Q: How can a minibinder grip a surface of mostly nonpolar side chains and exposed backbone, with few charges to pair with?

A: It must match shape, covering greasy patches without stranding polar groups. That is the problem posed by this largely helical site on phosphonopyruvate decarboxylase from Rathayibacter toxicus. Every structure and binding effect discussed here is computed, not measured.

Q: The target sequence is: MLDPRDAITDLVSRFPESIFVSTCGFITRDLLAVADRPKNFYLVGSMGMALPVAVGIAMTRPHDHLVVLDGDGSFAMNLGASALMGNHRLRITHAVLDNGRHESTGGQQTVGIADFRALGYGLGYDDVREIDVLPDPHKIGASGSTLVRYLCGTRSAGAGPRLELAPEQLAARFRAAISTEAAA

The starting binder, our first incumbent, is: GDFLFEELAKNPDAKEIKEKNVEYRKKAKKVLERGARGEDTEKEIQALAKDKEVEEAADRFARHVKKYFSQ

Folding the sequences together gives this model.
């Protein structure tokens, strides 16, 4: 099983120029510890909204690629913006850091890759991937949308530093970074 | 004013998405448990992907976010 920080490191390595949007909680703290960058949008207190926010940003930025970090398990995907993937051609890598085996012993369910692919393609993603060991030699394309599941353990509970910037400072830093990077 | 997270939190379409996701997660959990037991869940998985009311709310919310980040 992967450490969530190793999964995030893999994504940053694959997409060093991309905009990252991270769900609140431990995922945001892990991204902060791995690679704090001006083009990171850290959600604070808005559970389940990372992908909808990324879709809205992507709709005006056809030349940018976005990475969404989501941590709520394999089939707990947010129906919101995921339901839009079939209606828009967006350059989004939606990464689910999935701890499909829960703290309880025995009997825990993991959605099989066939069922996970069926859901992802049904929601309109161009590609659906699963990664359970790193390094992974297969490229993740950035010309369309990809749903990728990283099979993660639950060992990162003592995770990284707390986010110290206020929400308006985070928003201001992010807006400045994407305005500078946009070809106007 | 200029607090992105407050504007997003107040958005009624965001509230509808969150409420629908509570029900979605309950349904998805049951389907996951059946699939883990080896049952054929393809139809239920396809049904989980199709919710036009959530899709319409998500579209309105995404357009709100789009406007916020547009000049």
């Amino acid at each position: 099983m992967l450490d969530p920080r190793d999964a995030i490191t893999d994504l940053v390595s694959r997409f060093p120029e991309s905009i990252f949007v991270s769900t609140c909680g431990f995922i945001t703290r892990d991204l902060l510890a791995v690679a704090d960058r001006p083009k990171n949008f850290y959600l604070v207190g808005s559970m389940g909204m990372a992908l909808p926010v990324a879709v809205g940003i992507a709709m005006t930025r056809p030349h940018d690629h976005l990475v969404v970090l989501d941590g709520d398990g394999s089939f707990a995907m947010n129906l919101g913006a995921s339901a839009l993937m079939g209606n828009h051609r967006l350059r989004i890598t939606h990464a689910v850091l999935d701890n499909g085996r829960h703290e309880s012993t025995g009997g825990q369910q993991t959605v099989g890759i066939a069922d996970f692919r069926a859901l992802g393609y049904g929601l309109g993603y161009d590609d659906v991937r699963e990664i359970d060991v790193l390094p992974d030699p297969h490229k993740i394309g950035a010309s369309g949308s990809t749903l990728v599941r990283y099979l993660c353990g639950t060992r990162s509970a003592g995770a990284g530093p707390r986010l110290e910037l206020a929400p308006e400072q985070l928003a201001a830093r992010f807006r400045a970074a994407i305005s500078t990077e946009a070809a106007a | 004013g200029d607090f992105l997270f407050e504007e997003l939190a107040k958005n009624p379409d965001a509230k509808e998405i969150k409420e629908k996701n509570v029900e979605y997660r309950k349904k998805a959990k049951k389907v996951l448990e059946r699939g883990a037991r080896g049952e054929d869940t393809e139809k239920e998985i396809q049904a989980l992907a199709k919710d036009k009311e959530v899709e319409e709310a998500a579209d309105r919310f995404a357009r709100h976010v789009k406007k916020y980040f547009s000049q």

Is binding impaired by Tyr24→His + Phe61→Met?

A: No, it's predicted to be preserved. In binder helix 2, His24 meets target Asn78 instead of Met77 and Leu79. In helix 4, Met61 keeps target Met49 and Pro52 but loses Val53. Binder Asn21 gains a hydrogen bond to the target's Met47 backbone, perhaps compensating. The incumbent stays.

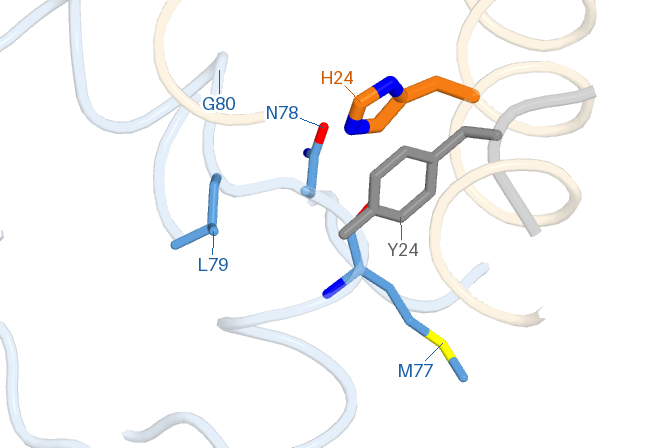
Tyr24→His near target Met77, Asn78 and Leu79, with the old binder overlaid on the new pose; old side chains are gray, new ones orange and target residues blue. Each close-up shows one of several predicted models, with close polar atoms joined by dashes; a bond that most other predictions lack is treated as absent in the text.

Q: Is Asp59→Glu + Phe61→Gln likely to strengthen binding?

A: No, it's probably neutral in the model. The longer Glu59, in helix 4, keeps target Leu84 and reaches His88 for a hydrogen bond. Gln61, like methionine, retains target Met49 and Pro52 but not Val53. Gain and loss may cancel, and neither substitution is kept.

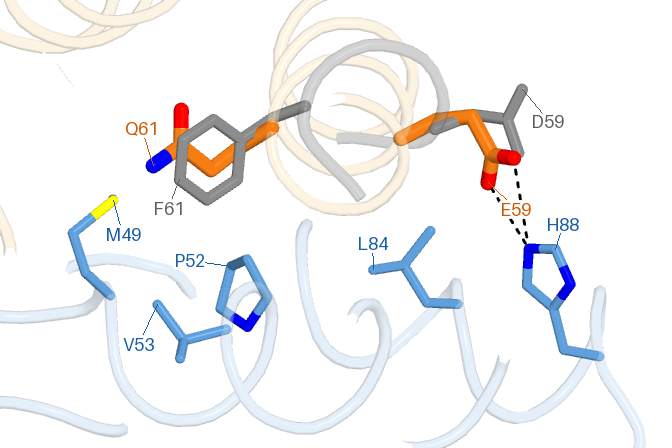
Asp59→Glu + Phe61→Gln with target Met49, Pro52, Val53, Leu84 and His88.

Q: Can I order Lys66→Ile without worrying about losing binding?

A: No, predicted binding drops. Either side chain lies in helix 4 against target Gly56, Met59 and Thr60, so the contacts don't explain why. Lysine stays.

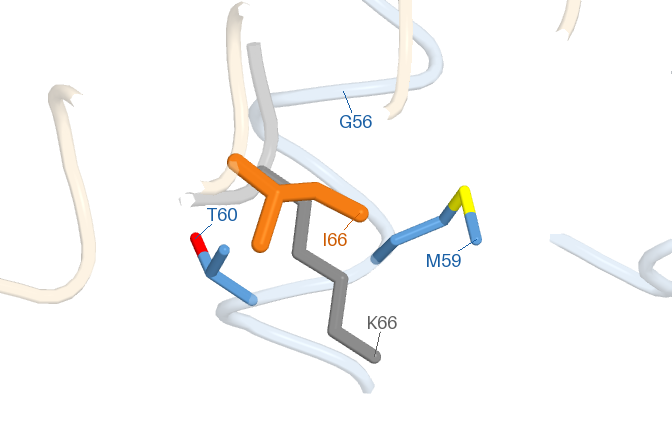
Lys66→Ile beside target Gly56, Met59 and Thr60.

Q: What does Phe3→Leu + Val65→Ile do to the strength of the complex?

A: Nothing notable is predicted. Leu3, in the binder's opening loop, gives up the ring's contact with target Glu168, which may matter little. Ile65, in helix 4, covers target Val53 and Gly56 just as valine does. The incumbent stands.

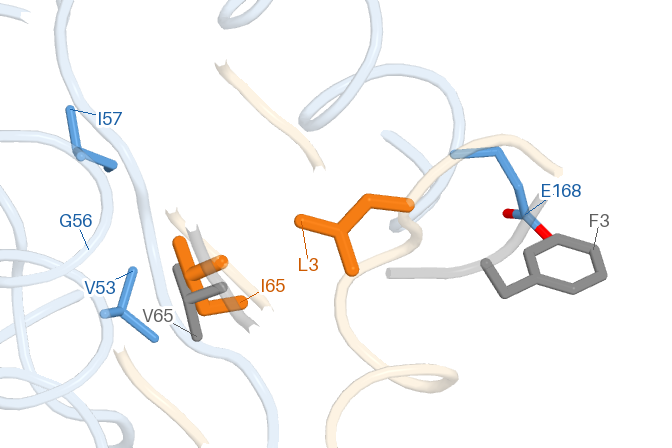
Phe3→Leu + Val65→Ile with target Val53, Gly56 and Glu168.

Q: Is binding impaired by Val65→Ile + Lys66→Tyr?

A: No, it's computed to hold, and the incumbent is unchanged. Both positions keep their partners, with Tyr66 on target Gly56, Met59 and Thr60. Lysine's charge therefore seems dispensable; isoleucine's branching near the backbone may be what fits poorly at 66.

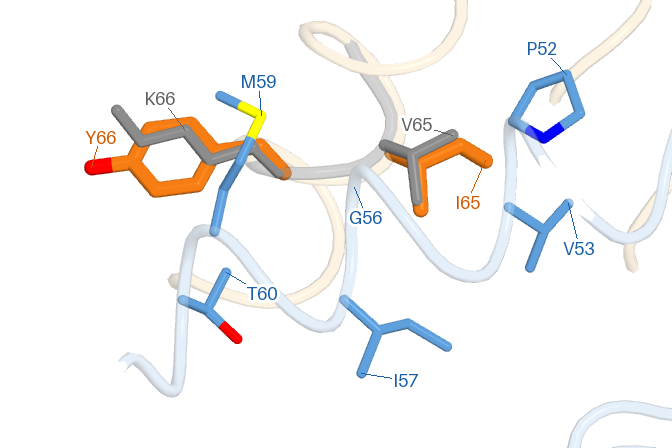
Val65→Ile + Lys66→Tyr against target Val53, Gly56, Met59 and Thr60.

Q: Is Ala9→Phe + Leu32→Phe likely to strengthen binding?

A: Yes, the prediction says so. Ala9, in helix 1, has no lasting target contact, whereas Phe9 reaches target Phe41, Met49 and Val53. In helix 2, Leu32 only grazes target Gln109 and Val111, while Phe32 settles on Ala76 and Val111. The rings plausibly bury more nonpolar surface, though their shares can't be separated. This variant becomes the incumbent.

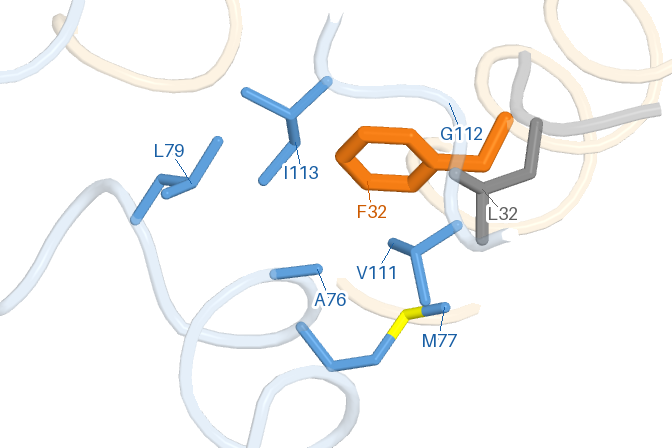
Leu32→Phe near target Ala76 and Val111, with the old binder overlaid on the new pose.

Q: Can I order Tyr68→Val without worrying about losing binding?

A: Yes, binding is expected to improve. Tyr68, late in helix 4, starts out hydrogen-bonded to target Arg175 but scarcely touches it in the incumbent. Val68 bonds to that arginine through its own backbone. Helix 1 contacts shift too, with binder Leu4 gaining Arg175 and losing Pro167 and Leu170. Removing the ring may let this region seat better. Val68 is carried forward.

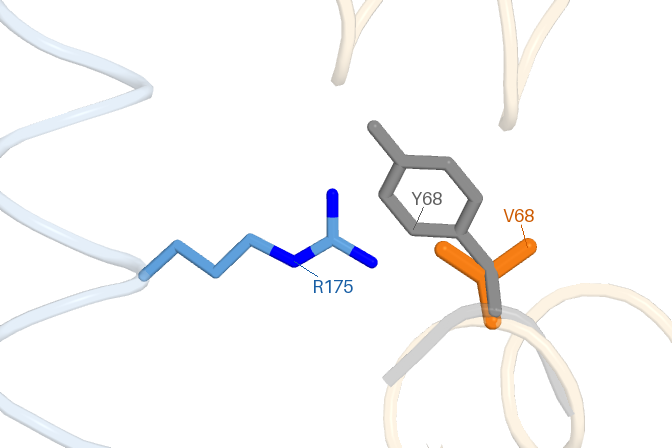
Tyr68→Val beside target Arg175.

Q: What does Ala49→Met + Glu55→Leu do to the strength of the complex?

A: It strengthens the modelled complex. In helix 3, binder Ala49 touches only target Leu123; methionine also reaches Leu79, Leu119 and Gly122. In helix 4, Leu55 keeps target Ala83 and trades glutamate's hydrogen bond to Asn87 for packing on Leu84. Greasy side chains appear to suit these leucine-rich patches, and both join the incumbent.

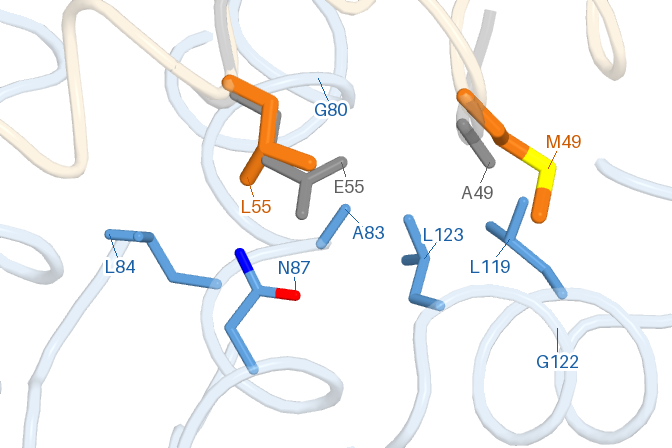
Ala49→Met + Glu55→Leu among target Ala83, Leu84, Asn87, Leu119, Gly122 and Leu123.

Q: Is binding impaired by Ile45→Thr + Leu55→Val?

A: Yes, it's predicted to be impaired. Position 45, in helix 3, merely brushes target Leu79 and Leu119 either way. The shorter Val55 meets target Gly80 instead of Ala83 and Leu84. Lost reach is a plausible cause, though the polar threonine could contribute. Both are discarded.

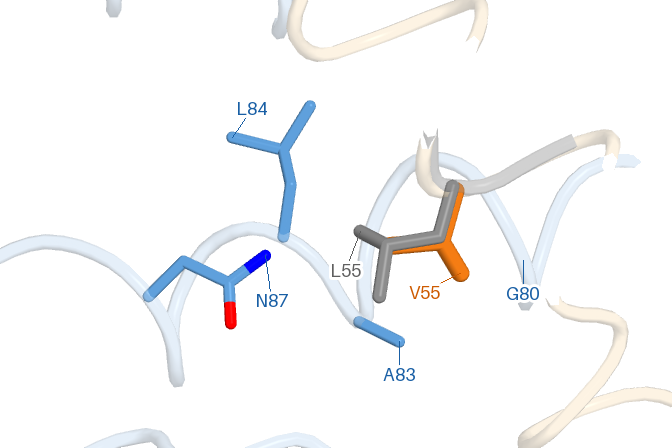
Leu55→Val near target Gly80, Ala83 and Leu84.

Q: Is Lys18→Tyr + Ala36→Trp likely to strengthen binding?

A: No, the model suggests weakening. Both lie in helix 2. Tyr18 loses lysine's faint contact with target Ser46 and Met49, and Trp36 only skims target Thr110, where alanine holds nothing. The rings find little to cover, though that doesn't fully explain a drop. The incumbent remains.

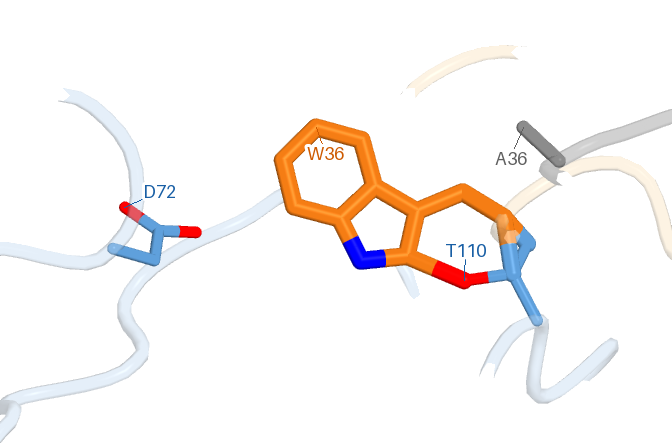
Ala36→Trp near target Asp72 and Thr110, with the old binder overlaid on the new pose.

Q: Can I order Phe9→Lys + Ala62→Leu without worrying about losing binding?

A: No, predicted binding falls sharply, and no reliable pose emerges. In the incumbent, Phe9 now rests on target Leu43, Ser46 and Met49, and Ala62, in helix 4, on Val55. Lysine could bring charge into a greasy patch, and leucine could crowd a close approach. Either might be responsible; neither is kept.

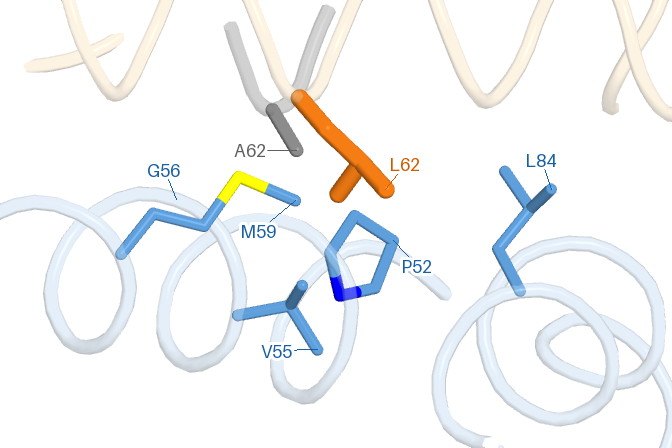
Ala62→Leu with target Pro52, Val55, Gly56, Met59 and Leu84.

Q: What does Phe9→Tyr do to the strength of the complex?

A: It greatly weakens it in the prediction. Tyr9 gives up the packing on target Leu43, Ser46 and Met49 and only grazes the stretch from Phe41 to Val44. Binder Leu4 and Phe5 also lose target Phe41. Only a hydroxyl is added, so this spot seems to lack room or a partner for a polar tip. Phe9 stays.

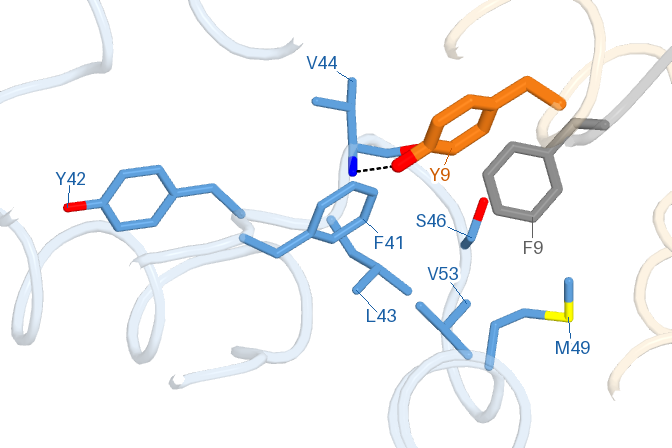
Phe9→Tyr among target Phe41, Tyr42, Leu43, Val44, Ser46 and Met49.

Q: Is binding impaired by Arg25→Gln?

A: No, it's expected to be preserved. In helix 2, Gln25 loses arginine's packing on target Met47 and the hydrogen bond to its backbone, but keeps Met77 and the bond to Asn78. Those may be enough. With no gain, arginine stays.

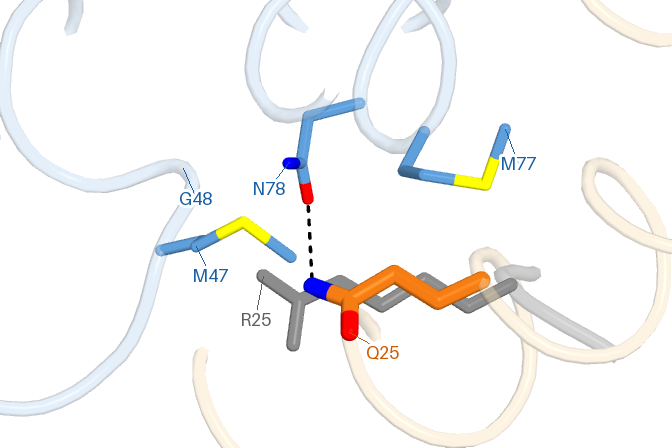
Arg25→Gln beside target Met47, Met77 and Asn78.

Q: Is Asp2→Tyr + Phe32→His likely to strengthen binding?

A: No, it probably weakens the computed binding. Tyr2, in the opening loop, loses aspartate's slight contact with target Glu168 and Ala172. His32 keeps target Ala76 and hydrogen-bonds to Asp72 but leaves Val111, and binder Arg25 loses its packing on Met47. The new bond may not repay the lost nonpolar contact, though Tyr2 could share the blame. The incumbent holds.

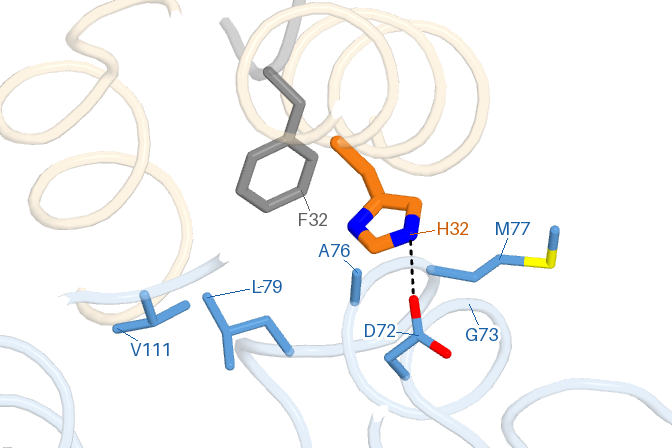
Phe32→His near target Asp72, Ala76 and Val111.

Q: Can I order Leu4→Phe + Phe5→Ile without worrying about losing binding?

A: No, a large loss is predicted. In helix 1, Leu4 covers target Phe41, Ala171 and Arg175, whereas Phe4 hardly reaches Ala171. Ile5 keeps target Phe41 but loses Val44, Pro167 and Ala171. Binder Glu7's salt bridge to Arg175 also disappears. Both replacements are hydrophobic, so shape seems to matter here. They are rejected.

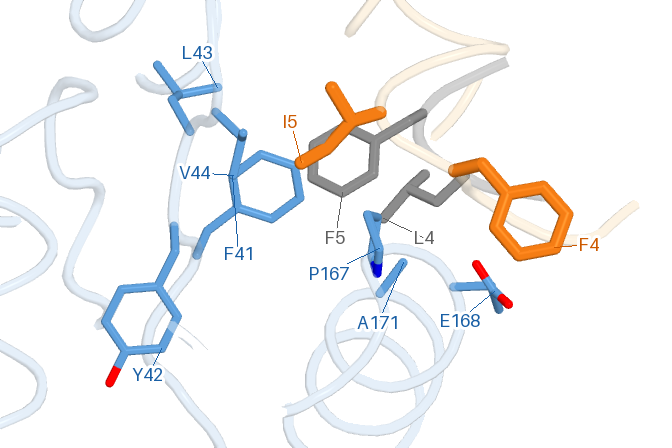
Leu4→Phe + Phe5→Ile with target Phe41, Val44, Pro167 and Ala171.

Q: Which design is best overall?

A: The one carrying Ala9→Phe + Leu32→Phe + Ala49→Met + Glu55→Leu + Tyr68→Val, predicted with a confident interface to bind far better than the start.

Its sequence is: GDFLFEELFKNPDAKEIKEKNVEYRKKAKKVFERGARGEDTEKEIQALMKDKEVLEAADRFARHVKKVFSQ

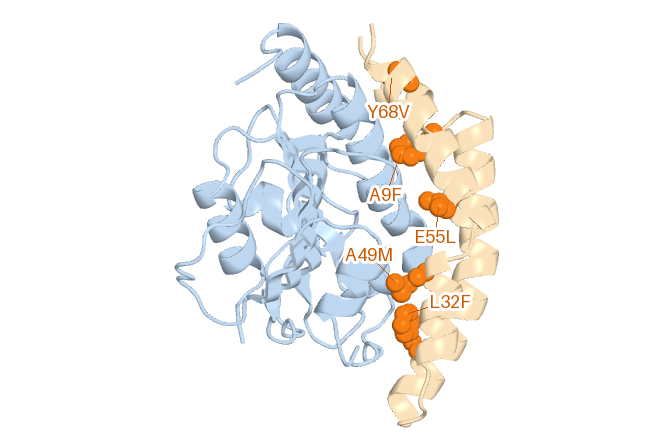
The final complex, with the target pale blue, the binder pale orange and side chains that differ from the start as orange spheres.

Q: What does this target want from a binder?

A: The predictions favor well-fitted nonpolar side chains: binder Leu4, Phe5 and Phe9 over the target's Phe41 to Met49 stretch, Phe32 on Ala76 and Val111, and Met49 and Leu55 reaching the target's leucines. Helix 4 lies along the target with small Ala58, Ala62 and Val65, while Phe69 covers target Ile57, Phe174 and Ile178. Target Arg175 pairs with binder Glu7 and the backbone of Val68, and target Asn78 accepts arginine or glutamine at binder position 25. Binder positions 3, 61 and 65 appear to allow some variation.

The predictions argue against a polar group at 9 and isoleucine at 66. Less certainly, since these come in pairs, they disfavor reshaping 4 and 5, enlarging 62, shortening 55, making 32 polar, and adding rings where there is little target to cover.